Designing an antibody Fv against the XisI protein

The target was the XisI protein from Spirosoma: MDTKITTYSAIVTQWLDEFVTRMNGGRSSEYELIADETHHHYQVIRTGWRKDVFEYNVVFHFQIKPTGKVWLLVNNTDILVTDDLIERGIPALDIVIGFLPEFMRSYSGFAVA

The starting antibody Fv was: VH: EVQLVESGGGLVQPGGSLRLSCAASGFTKRIYAMSWVRQAPGKGLEWVATILDFVSITYYLDSVKGRFTISRDSSKNTLYLQMNSLRAEDTAVYYCAPLLFDDEDYWGQGTLVTVSS VL: DIQMTQSPSSLSASVGDRVTITCKASQNIKNYVAWYQQKPGKAPKTLIYLASNLLTGVPSRFSGSGSGTDFTLTISSLQPEDFATYFCLQFHSTTPTFGQGTKVEIK

Co-folded model of the target and the binder:
Amino acid sequence: MDTKITTYSAIVTQWLDEFVTRMNGGRSSEYELIADETHHHYQVIRTGWRKDVFEYNVVFHFQIKPTGKVWLLVNNTDILVTDDLIERGIPALDIVIGFLPEFMRSYSGFAVA
Amino acid sequence: EVQLVESGGGLVQPGGSLRLSCAASGFTKRIYAMSWVRQAPGKGLEWVATILDFVSITYYLDSVKGRFTISRDSSKNTLYLQMNSLRAEDTAVYYCAPLLFDDEDYWGQGTLVTVSS
Amino acid sequence: DIQMTQSPSSLSASVGDRVTITCKASQNIKNYVAWYQQKPGKAPKTLIYLASNLLTGVPSRFSGSGSGTDFTLTISSLQPEDFATYFCLQFHSTTPTFGQGTKVEIK
């Protein structure tokens, strides 16, 4: 396994686990980390009932591709997660804002692909 | 219904300051970036500034860099343009818009800024 | 800064005419061009992005073409509601620039 992939997986997983812990506040399990270490997909989902409506949302979704780049596929928060990842040691050129259209990615200050 | 409403324009003396606001409502899909575009009376369009959603990145027209600050308050779904050290050449109608994406287009109606002694 | 030079600066045309507006970029900008329409007293409206992609709701009489430095907006059969000023925009750089505009007037 690529050392870059292993290192970045650990950073992403730890950040997501800290997020889940904070959002649950010790009193709920609505937020859950789902990790596929085979294909390097890392999600946080939120599930819960609001009255008679079941709610299911993907809150974060990262994929680490075979190139070692970290693709942010979903961010359904207003958190600047990429700043935190950079602070924890993932260079901006190894991050792709995957939900941006390709022509916008050069504006992001991150990698295009 | 998507709406963008600019406000905060008015008459100001050279060297003065104004803060423009752009209130956004009715969006059902993610907007990746927001921009300010201005148009001097009887003139063409000029891009002023852009802020990207979910990253700490802003871009400015060279002539406003250091004087203007684009910002966003996600809790109020509002875009701002803080304009300091205003000059007569900044006189224009200021529009907010996501500018460049998707198969839909949204512009506000604009707010007039007049810089005159 | 990347300069966008629009031509002509104005034109007069009749309903039904084919109208062609050009933009020339000061350097290669691939297909990163958008076209806007603005009617008097109104905000601009996006017609085309990435040189040739029509936005939803834009009539099919509008088309865009070009790559590199030379770009064209074509109105195949001018309609009364098409009298407006048209702008190109490059967004290849992080400092987008508009062309100076082309006013299309009724003959």

Every structure and binding effect described here came from computational prediction, and none was measured.

The first candidate changed H:alanine 33 to leucine and H:phenylalanine 54 to valine (H: and L: mark the sequentially numbered heavy and light chains; target residues have no prefix). Its predicted association with the target was favored over that of the starting design. H:Ala33 had only grazed Met104, whereas leucine reached both Met104 and Tyr107. The smaller H:Val54 gave up Ile97 but kept Phe99 and Leu100. Nearby, H:Thr50 gained contact with Tyr107, H:Leu52 with Leu100 and H:Val55 with Ser108, although H:Arg30 lost its hydrogen bond to the Asn75 backbone. The pair apparently fitted this largely hydrophobic surface better, and both substitutions went forward in the incumbent, the best design so far.

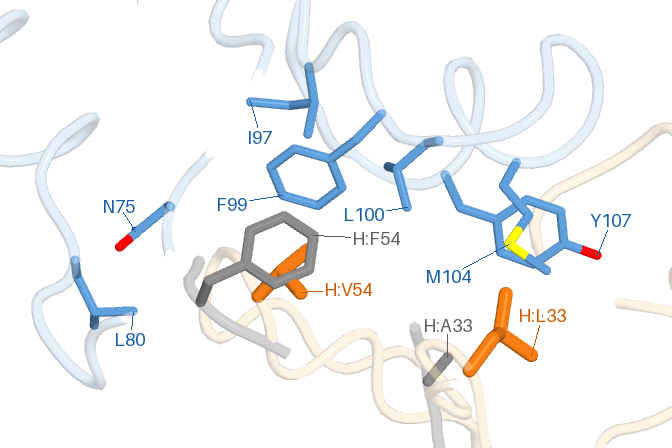
H:alanine 33 to leucine and H:phenylalanine 54 to valine, with old side chains in gray, new ones in orange, and target residues including Phe99, Leu100, Met104 and Tyr107 in blue. Throughout, dashed lines are the polar contacts of just the one model drawn; the discussion ignores those that don't recur across predictions.

The second candidate changed H:tyrosine 32 to glutamate and L:phenylalanine 91 to lysine. Versus the incumbent, it was predicted to be the weaker binder. H:Glu32 kept Leu100 and exchanged Phe99 for Met104. L:Phe91 had rested against Phe103 and hydrogen-bonded through its backbone to Tyr107, but lysine merely brushed both. Charged groups were probably poor replacements for rings beside such nonpolar partners.

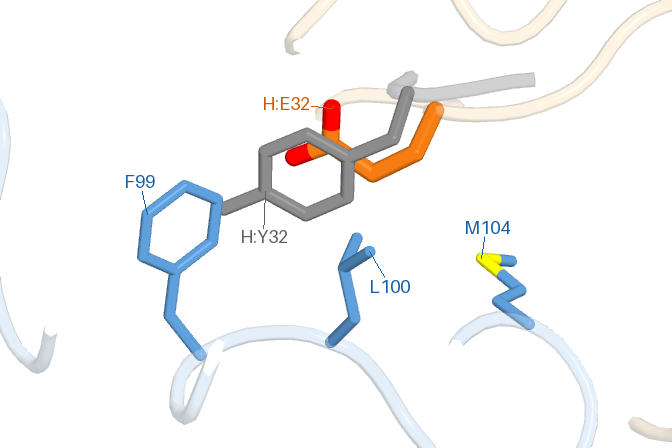
H:tyrosine 32 to glutamate, beside target Phe99, Leu100 and Met104.

Next came H:valine 54 to leucine with L:phenylalanine 91 to valine. The prediction was that this greatly weakened binding. H:Leu54 held Phe99 but not Leu100, while L:Val91 still met Phe103 but lacked the backbone hydrogen bond to Tyr107. H:Thr50 also left Tyr107, and H:Val55 left Ser108. Both substitutions preserved hydrophobic character, so the trouble probably lay in size and shape.

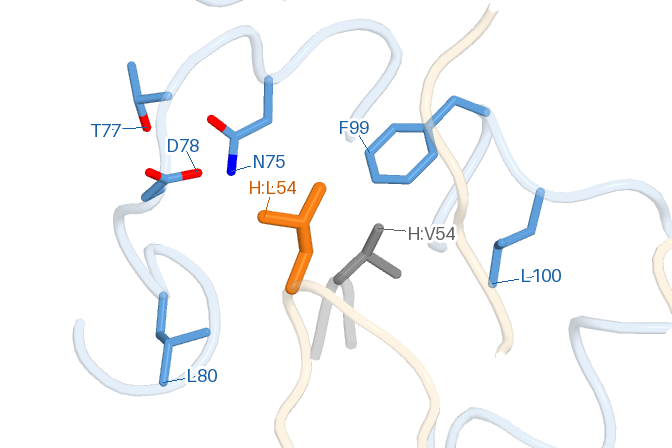
H:valine 54 to leucine, with target residues including Leu80, Phe99 and Leu100.

The fourth candidate combined H:tyrosine 32 to valine with L:proline 96 to leucine. This pair sharply lowered predicted affinity for the target. H:Val32 retained Leu100 but no longer reached Phe99, while L:Leu96 leaned on Tyr107, which proline had hardly met. The H:Arg30 bond to Asn75 returned, yet H:Thr50 and H:Leu52 lost Tyr107, and H:Val54 lost Leu100. Those scattered losses seemed to outweigh the gains.

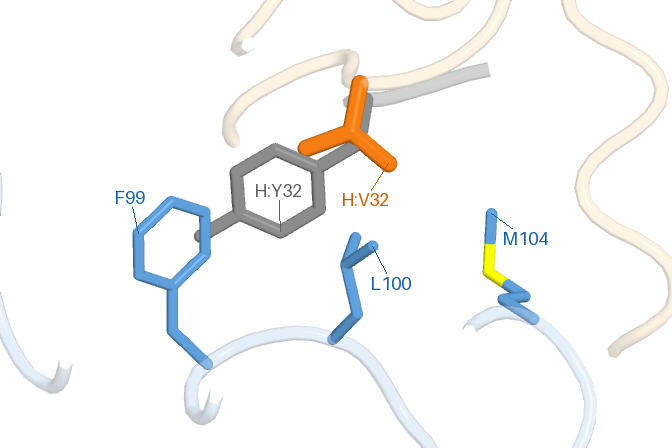
H:tyrosine 32 to valine, beside target Phe99, Leu100 and Met104.

The fifth changed H:serine 56 to isoleucine and L:tyrosine 32 to arginine. The modelled complex held together less tightly than the incumbent's. Isoleucine made fuller contact with Leu80 than serine had, and arginine still lay against Phe103, so the contacts alone did not explain the decline. Possibly an aromatic ring suited Phe103 better than a flexible, charged side chain.

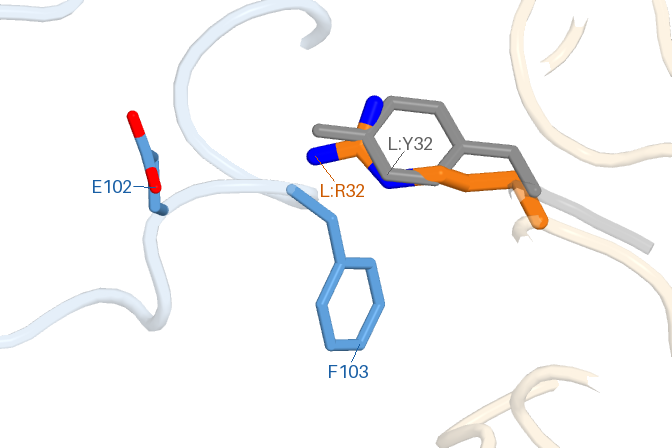
L:tyrosine 32 to arginine, near target Glu102 and Phe103.

The sixth paired L:tyrosine 32 to arginine with L:threonine 94 to histidine. For this binder, computed association was disfavored relative to the incumbent. Histidine preserved threonine's contact with Tyr107 and added a hydrogen bond to the Ser106 backbone, and H:Ser74 gained one to Asp78. However, L:Arg32 only skimmed Phe103 and Ser106, while H:Thr50, H:Val54 and H:Val55 lost Tyr107, Leu100 and Ser108, respectively. Extra hydrogen bonds apparently did not repay the lost packing. Having appeared in two weaker candidates, L:Arg32 was suspect, although it was never tested alone.

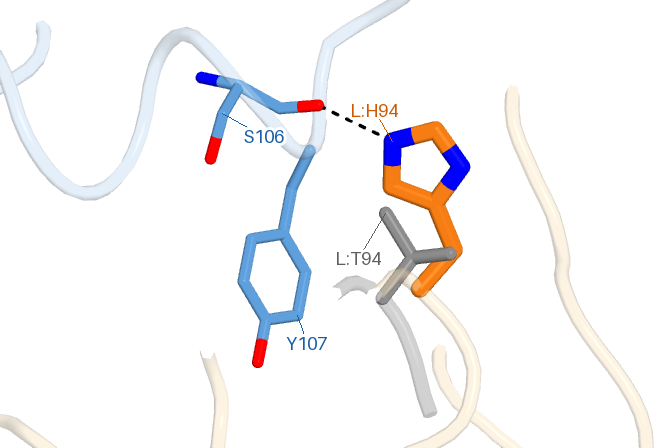
L:threonine 94 to histidine, beside target Ser106 and Tyr107.

Then came H:serine 56 to alanine with H:tyrosine 59 to leucine. Against the incumbent, this variant was expected to be much the weaker binder. Alanine settled against Leu80. H:Tyr59, though, had both pressed against Tyr107 and hydrogen-bonded to its backbone, whereas leucine, which has no hydroxyl, scarcely reached it. H:Thr50 also lost Tyr107, and H:Val54 lost Leu100. Losing tyrosine's double role was a plausible cause, though the pair did not isolate it.

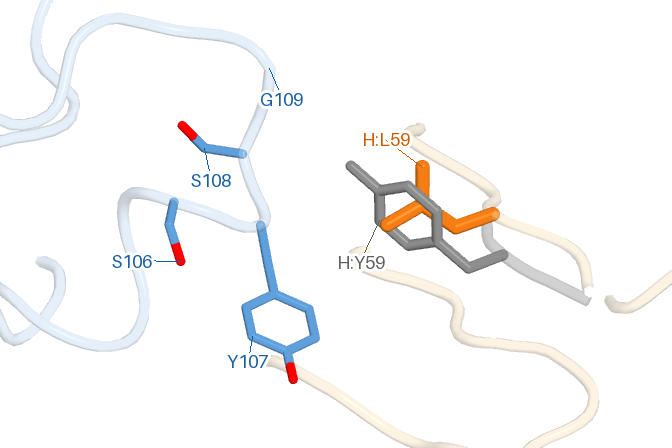
H:tyrosine 59 to leucine, with target Ser106, Tyr107, Ser108 and Gly109.

The eighth candidate made one substitution, H:isoleucine 57 to arginine. The prediction was that it strengthened binding. Arginine maintained the contact with Ser108 and added a hydrogen bond to that residue's backbone. Elsewhere, H:Tyr32 gained Met104 and H:Val54 lost Leu100. Arginine has a nonpolar stem and a tip that donates hydrogen bonds, which probably let it do isoleucine's job and more. This candidate became the incumbent.

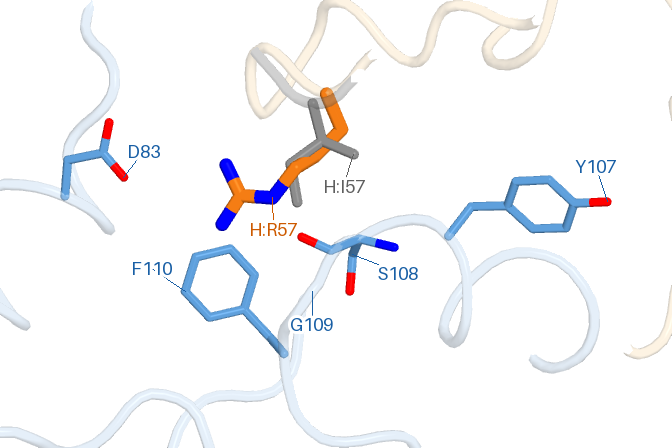
H:isoleucine 57 to arginine, with target residues including Asp83, Ser108 and Phe110.

The ninth changed H:leucine 33 to glycine. That substitution reduced predicted affinity. Leucine had spanned Met104 and Tyr107, while glycine, lacking a side chain, made no lasting target contact. Glycine might also have loosened the backbone, but the simplest reading was that this spot rewarded hydrophobic bulk. Leucine stayed.

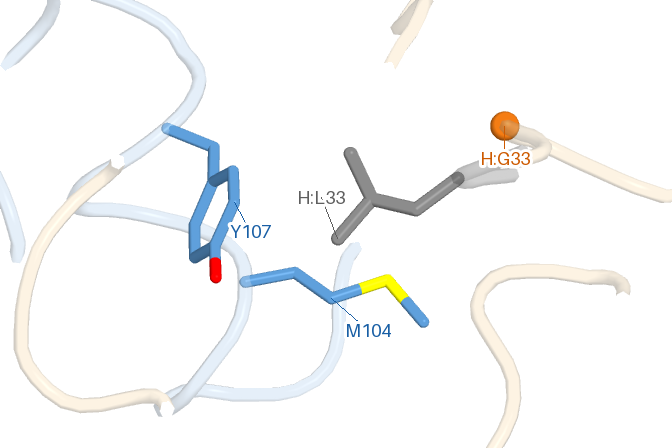
H:leucine 33 to glycine, beside target Met104 and Tyr107.

The tenth changed H:leucine 99 to glycine and H:aspartate 105 to glycine, both in the heavy chain's third binding loop. The modelled complex bound more tightly than the incumbent's. Neither position contacted the target consistently, before or after. Between them, however, H:Phe101 gained Tyr107, and H:Asp102 came to lie against Phe103 and Met104. Glycine permits backbone angles that other residues resist, so the loop may have settled into a better fit. Both glycines went forward in the new incumbent, their separate contributions unknown.

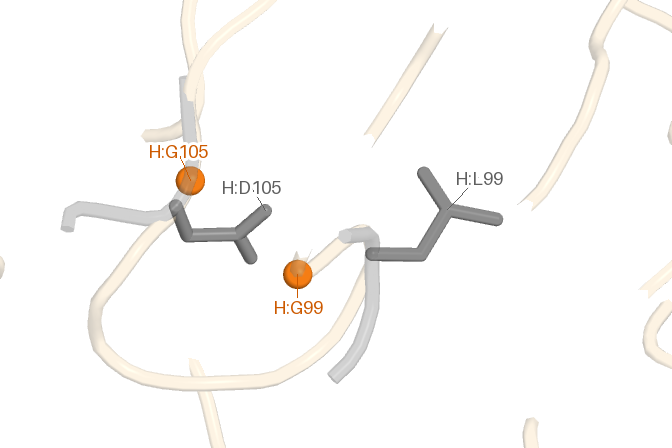
H:leucine 99 to glycine and H:aspartate 105 to glycine, with no target residue near enough to be drawn.

The next candidate changed L:leucine 50 to aspartate. Its predicted association with the target was less favorable than the incumbent's. Leucine had sat against Phe103, but aspartate found no steady partner. H:Asp102 also lost Phe103 and Met104, and the L:Phe91 backbone lost its bond to Tyr107. A short, charged side chain probably suited Phe103 poorly and unsettled the surrounding contacts.

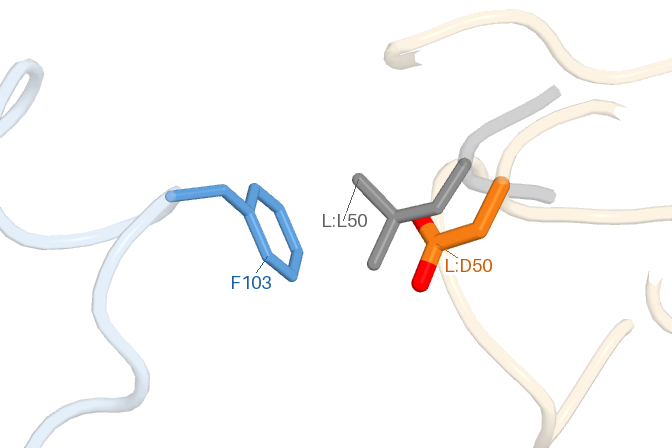
L:leucine 50 to aspartate, beside target Phe103.

The twelfth tried L:proline 96 to leucine alone. Versus the incumbent, it was predicted to be about an equally good binder. Leucine turned a glancing contact with Tyr107 into a full one, but H:Thr50 lost that same residue, apparently an even trade. Proline was retained. This pointed toward H:Val32 as the fourth candidate's problem, although the incumbent had changed since then.

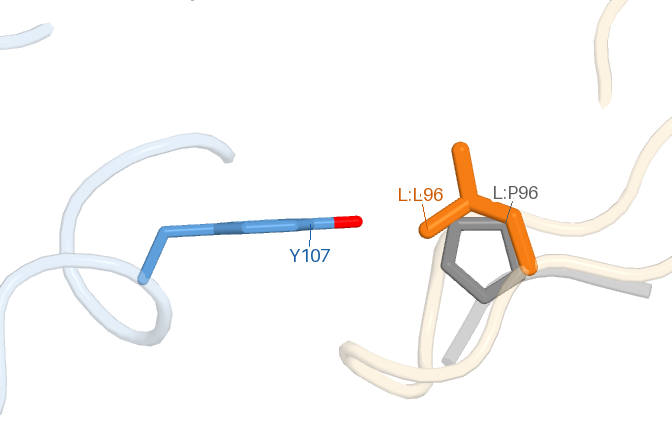
L:proline 96 to leucine, beside target Tyr107.

The thirteenth restored two starting residues, changing H:leucine 33 to alanine and H:valine 54 to phenylalanine. The expected effect was a large loss of binding strength. Alanine lost Tyr107 and only brushed Met104, while phenylalanine, for all its bulk, simply met Phe99 as valine had. H:Ser56 gained a hydrogen bond to Asp83, but H:Tyr32 lost Met104, H:Thr50 lost Tyr107 and H:Leu52 lost Leu100. As in the first candidate, the leucine and valine pair seemed to help its neighbors fit.

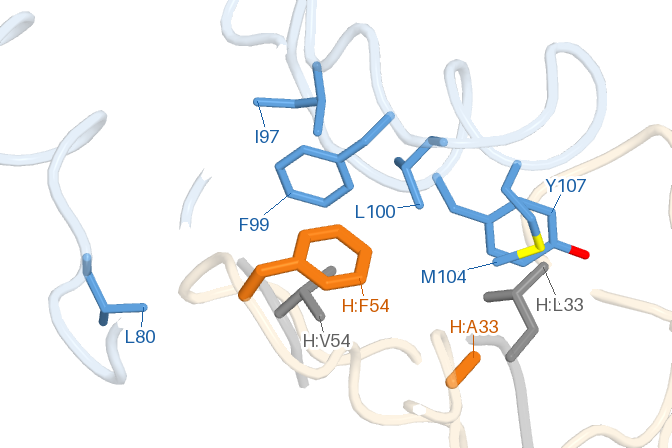
H:leucine 33 to alanine and H:valine 54 to phenylalanine, with target residues including Phe99, Leu100, Met104 and Tyr107.

The fourteenth combined H:tyrosine 32 to glutamine with H:arginine 57 to valine. Together they lowered computed affinity. Tyrosine had covered Phe99, Leu100, Pro101 and Met104, of which glutamine kept only Leu100 and Met104. Valine replaced arginine's contact with Ser108 with faint touches on Tyr107 and Ser108. Either loss of coverage could have contributed.

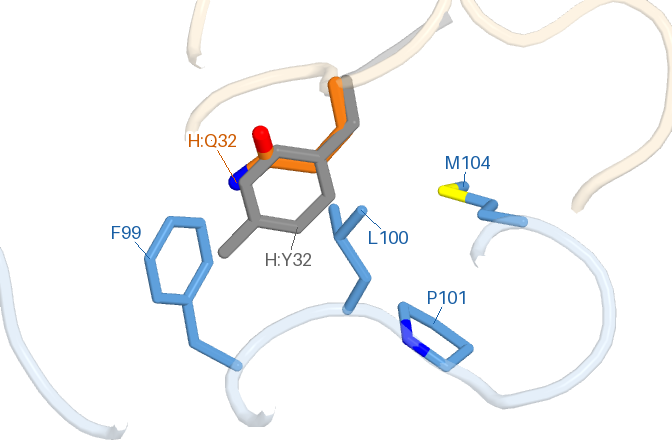
H:tyrosine 32 to glutamine, with target Phe99, Leu100, Pro101 and Met104.

The fifteenth changed only H:tyrosine 32 to arginine. The resulting complex was predicted to bind less tightly than the incumbent's. Arginine held Phe99 and Leu100 but lost Pro101 and Met104. Like glutamate, valine and glutamine before it, it covered only part of this patch, which suggested that a broad ring suited it best.

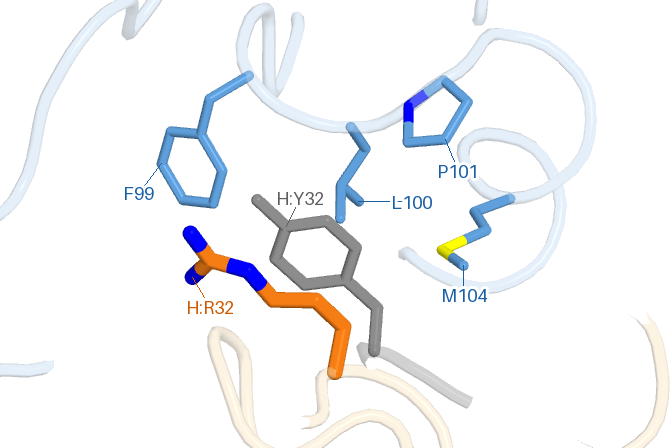
H:tyrosine 32 to arginine, with target Phe99, Leu100, Pro101 and Met104.

The best design overall was therefore the tenth candidate, carrying H:Leu33, H:Val54, H:Arg57, H:Gly99 and H:Gly105. It was predicted to bind far better than the start, and its interface was modelled with confidence.

Its sequence was: VH: EVQLVESGGGLVQPGGSLRLSCAASGFTKRIYLMSWVRQAPGKGLEWVATILDVVSRTYYLDSVKGRFTISRDSSKNTLYLQMNSLRAEDTAVYYCAPGLFDDEGYWGQGTLVTVSS VL: DIQMTQSPSSLSASVGDRVTITCKASQNIKNYVAWYQQKPGKAPKTLIYLASNLLTGVPSRFSGSGSGTDFTLTISSLQPEDFATYFCLQFHSTTPTFGQGTKVEIK

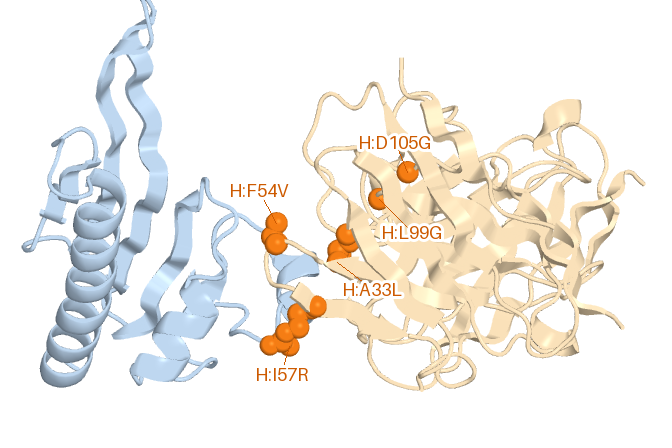
The whole final complex, with the target in pale blue, the binder in pale orange and the side chains that differ from the start as orange spheres.

The predictions favored a binder that covered the target's largely hydrophobic stretch from Phe99 to Phe110. They preferred an aromatic H:Tyr32 over Phe99, Leu100, Pro101 and Met104, and a nonpolar H:Leu33 bridging Met104 and Tyr107, paired with a compact H:Val54 at Phe99. Around Phe103 they favored hydrophobic L:Leu50 and, judging from paired substitutions, the rings of L:Tyr32 and L:Phe91. Tyr107 appeared best served by the ring and hydroxyl of H:Tyr59, alongside hydrogen bonds from the light chain's backbone. The long H:Arg57 helped at Ser108, although its hydrogen bond did not persist in the final model, and the H:Gly99 and H:Gly105 pair seemed to help indirectly. The predictions argued against shrinking H:Leu33, replacing the contacting rings or L:Leu50 with charged or smaller residues, and accepting new hydrogen bonds at the expense of close nonpolar contact.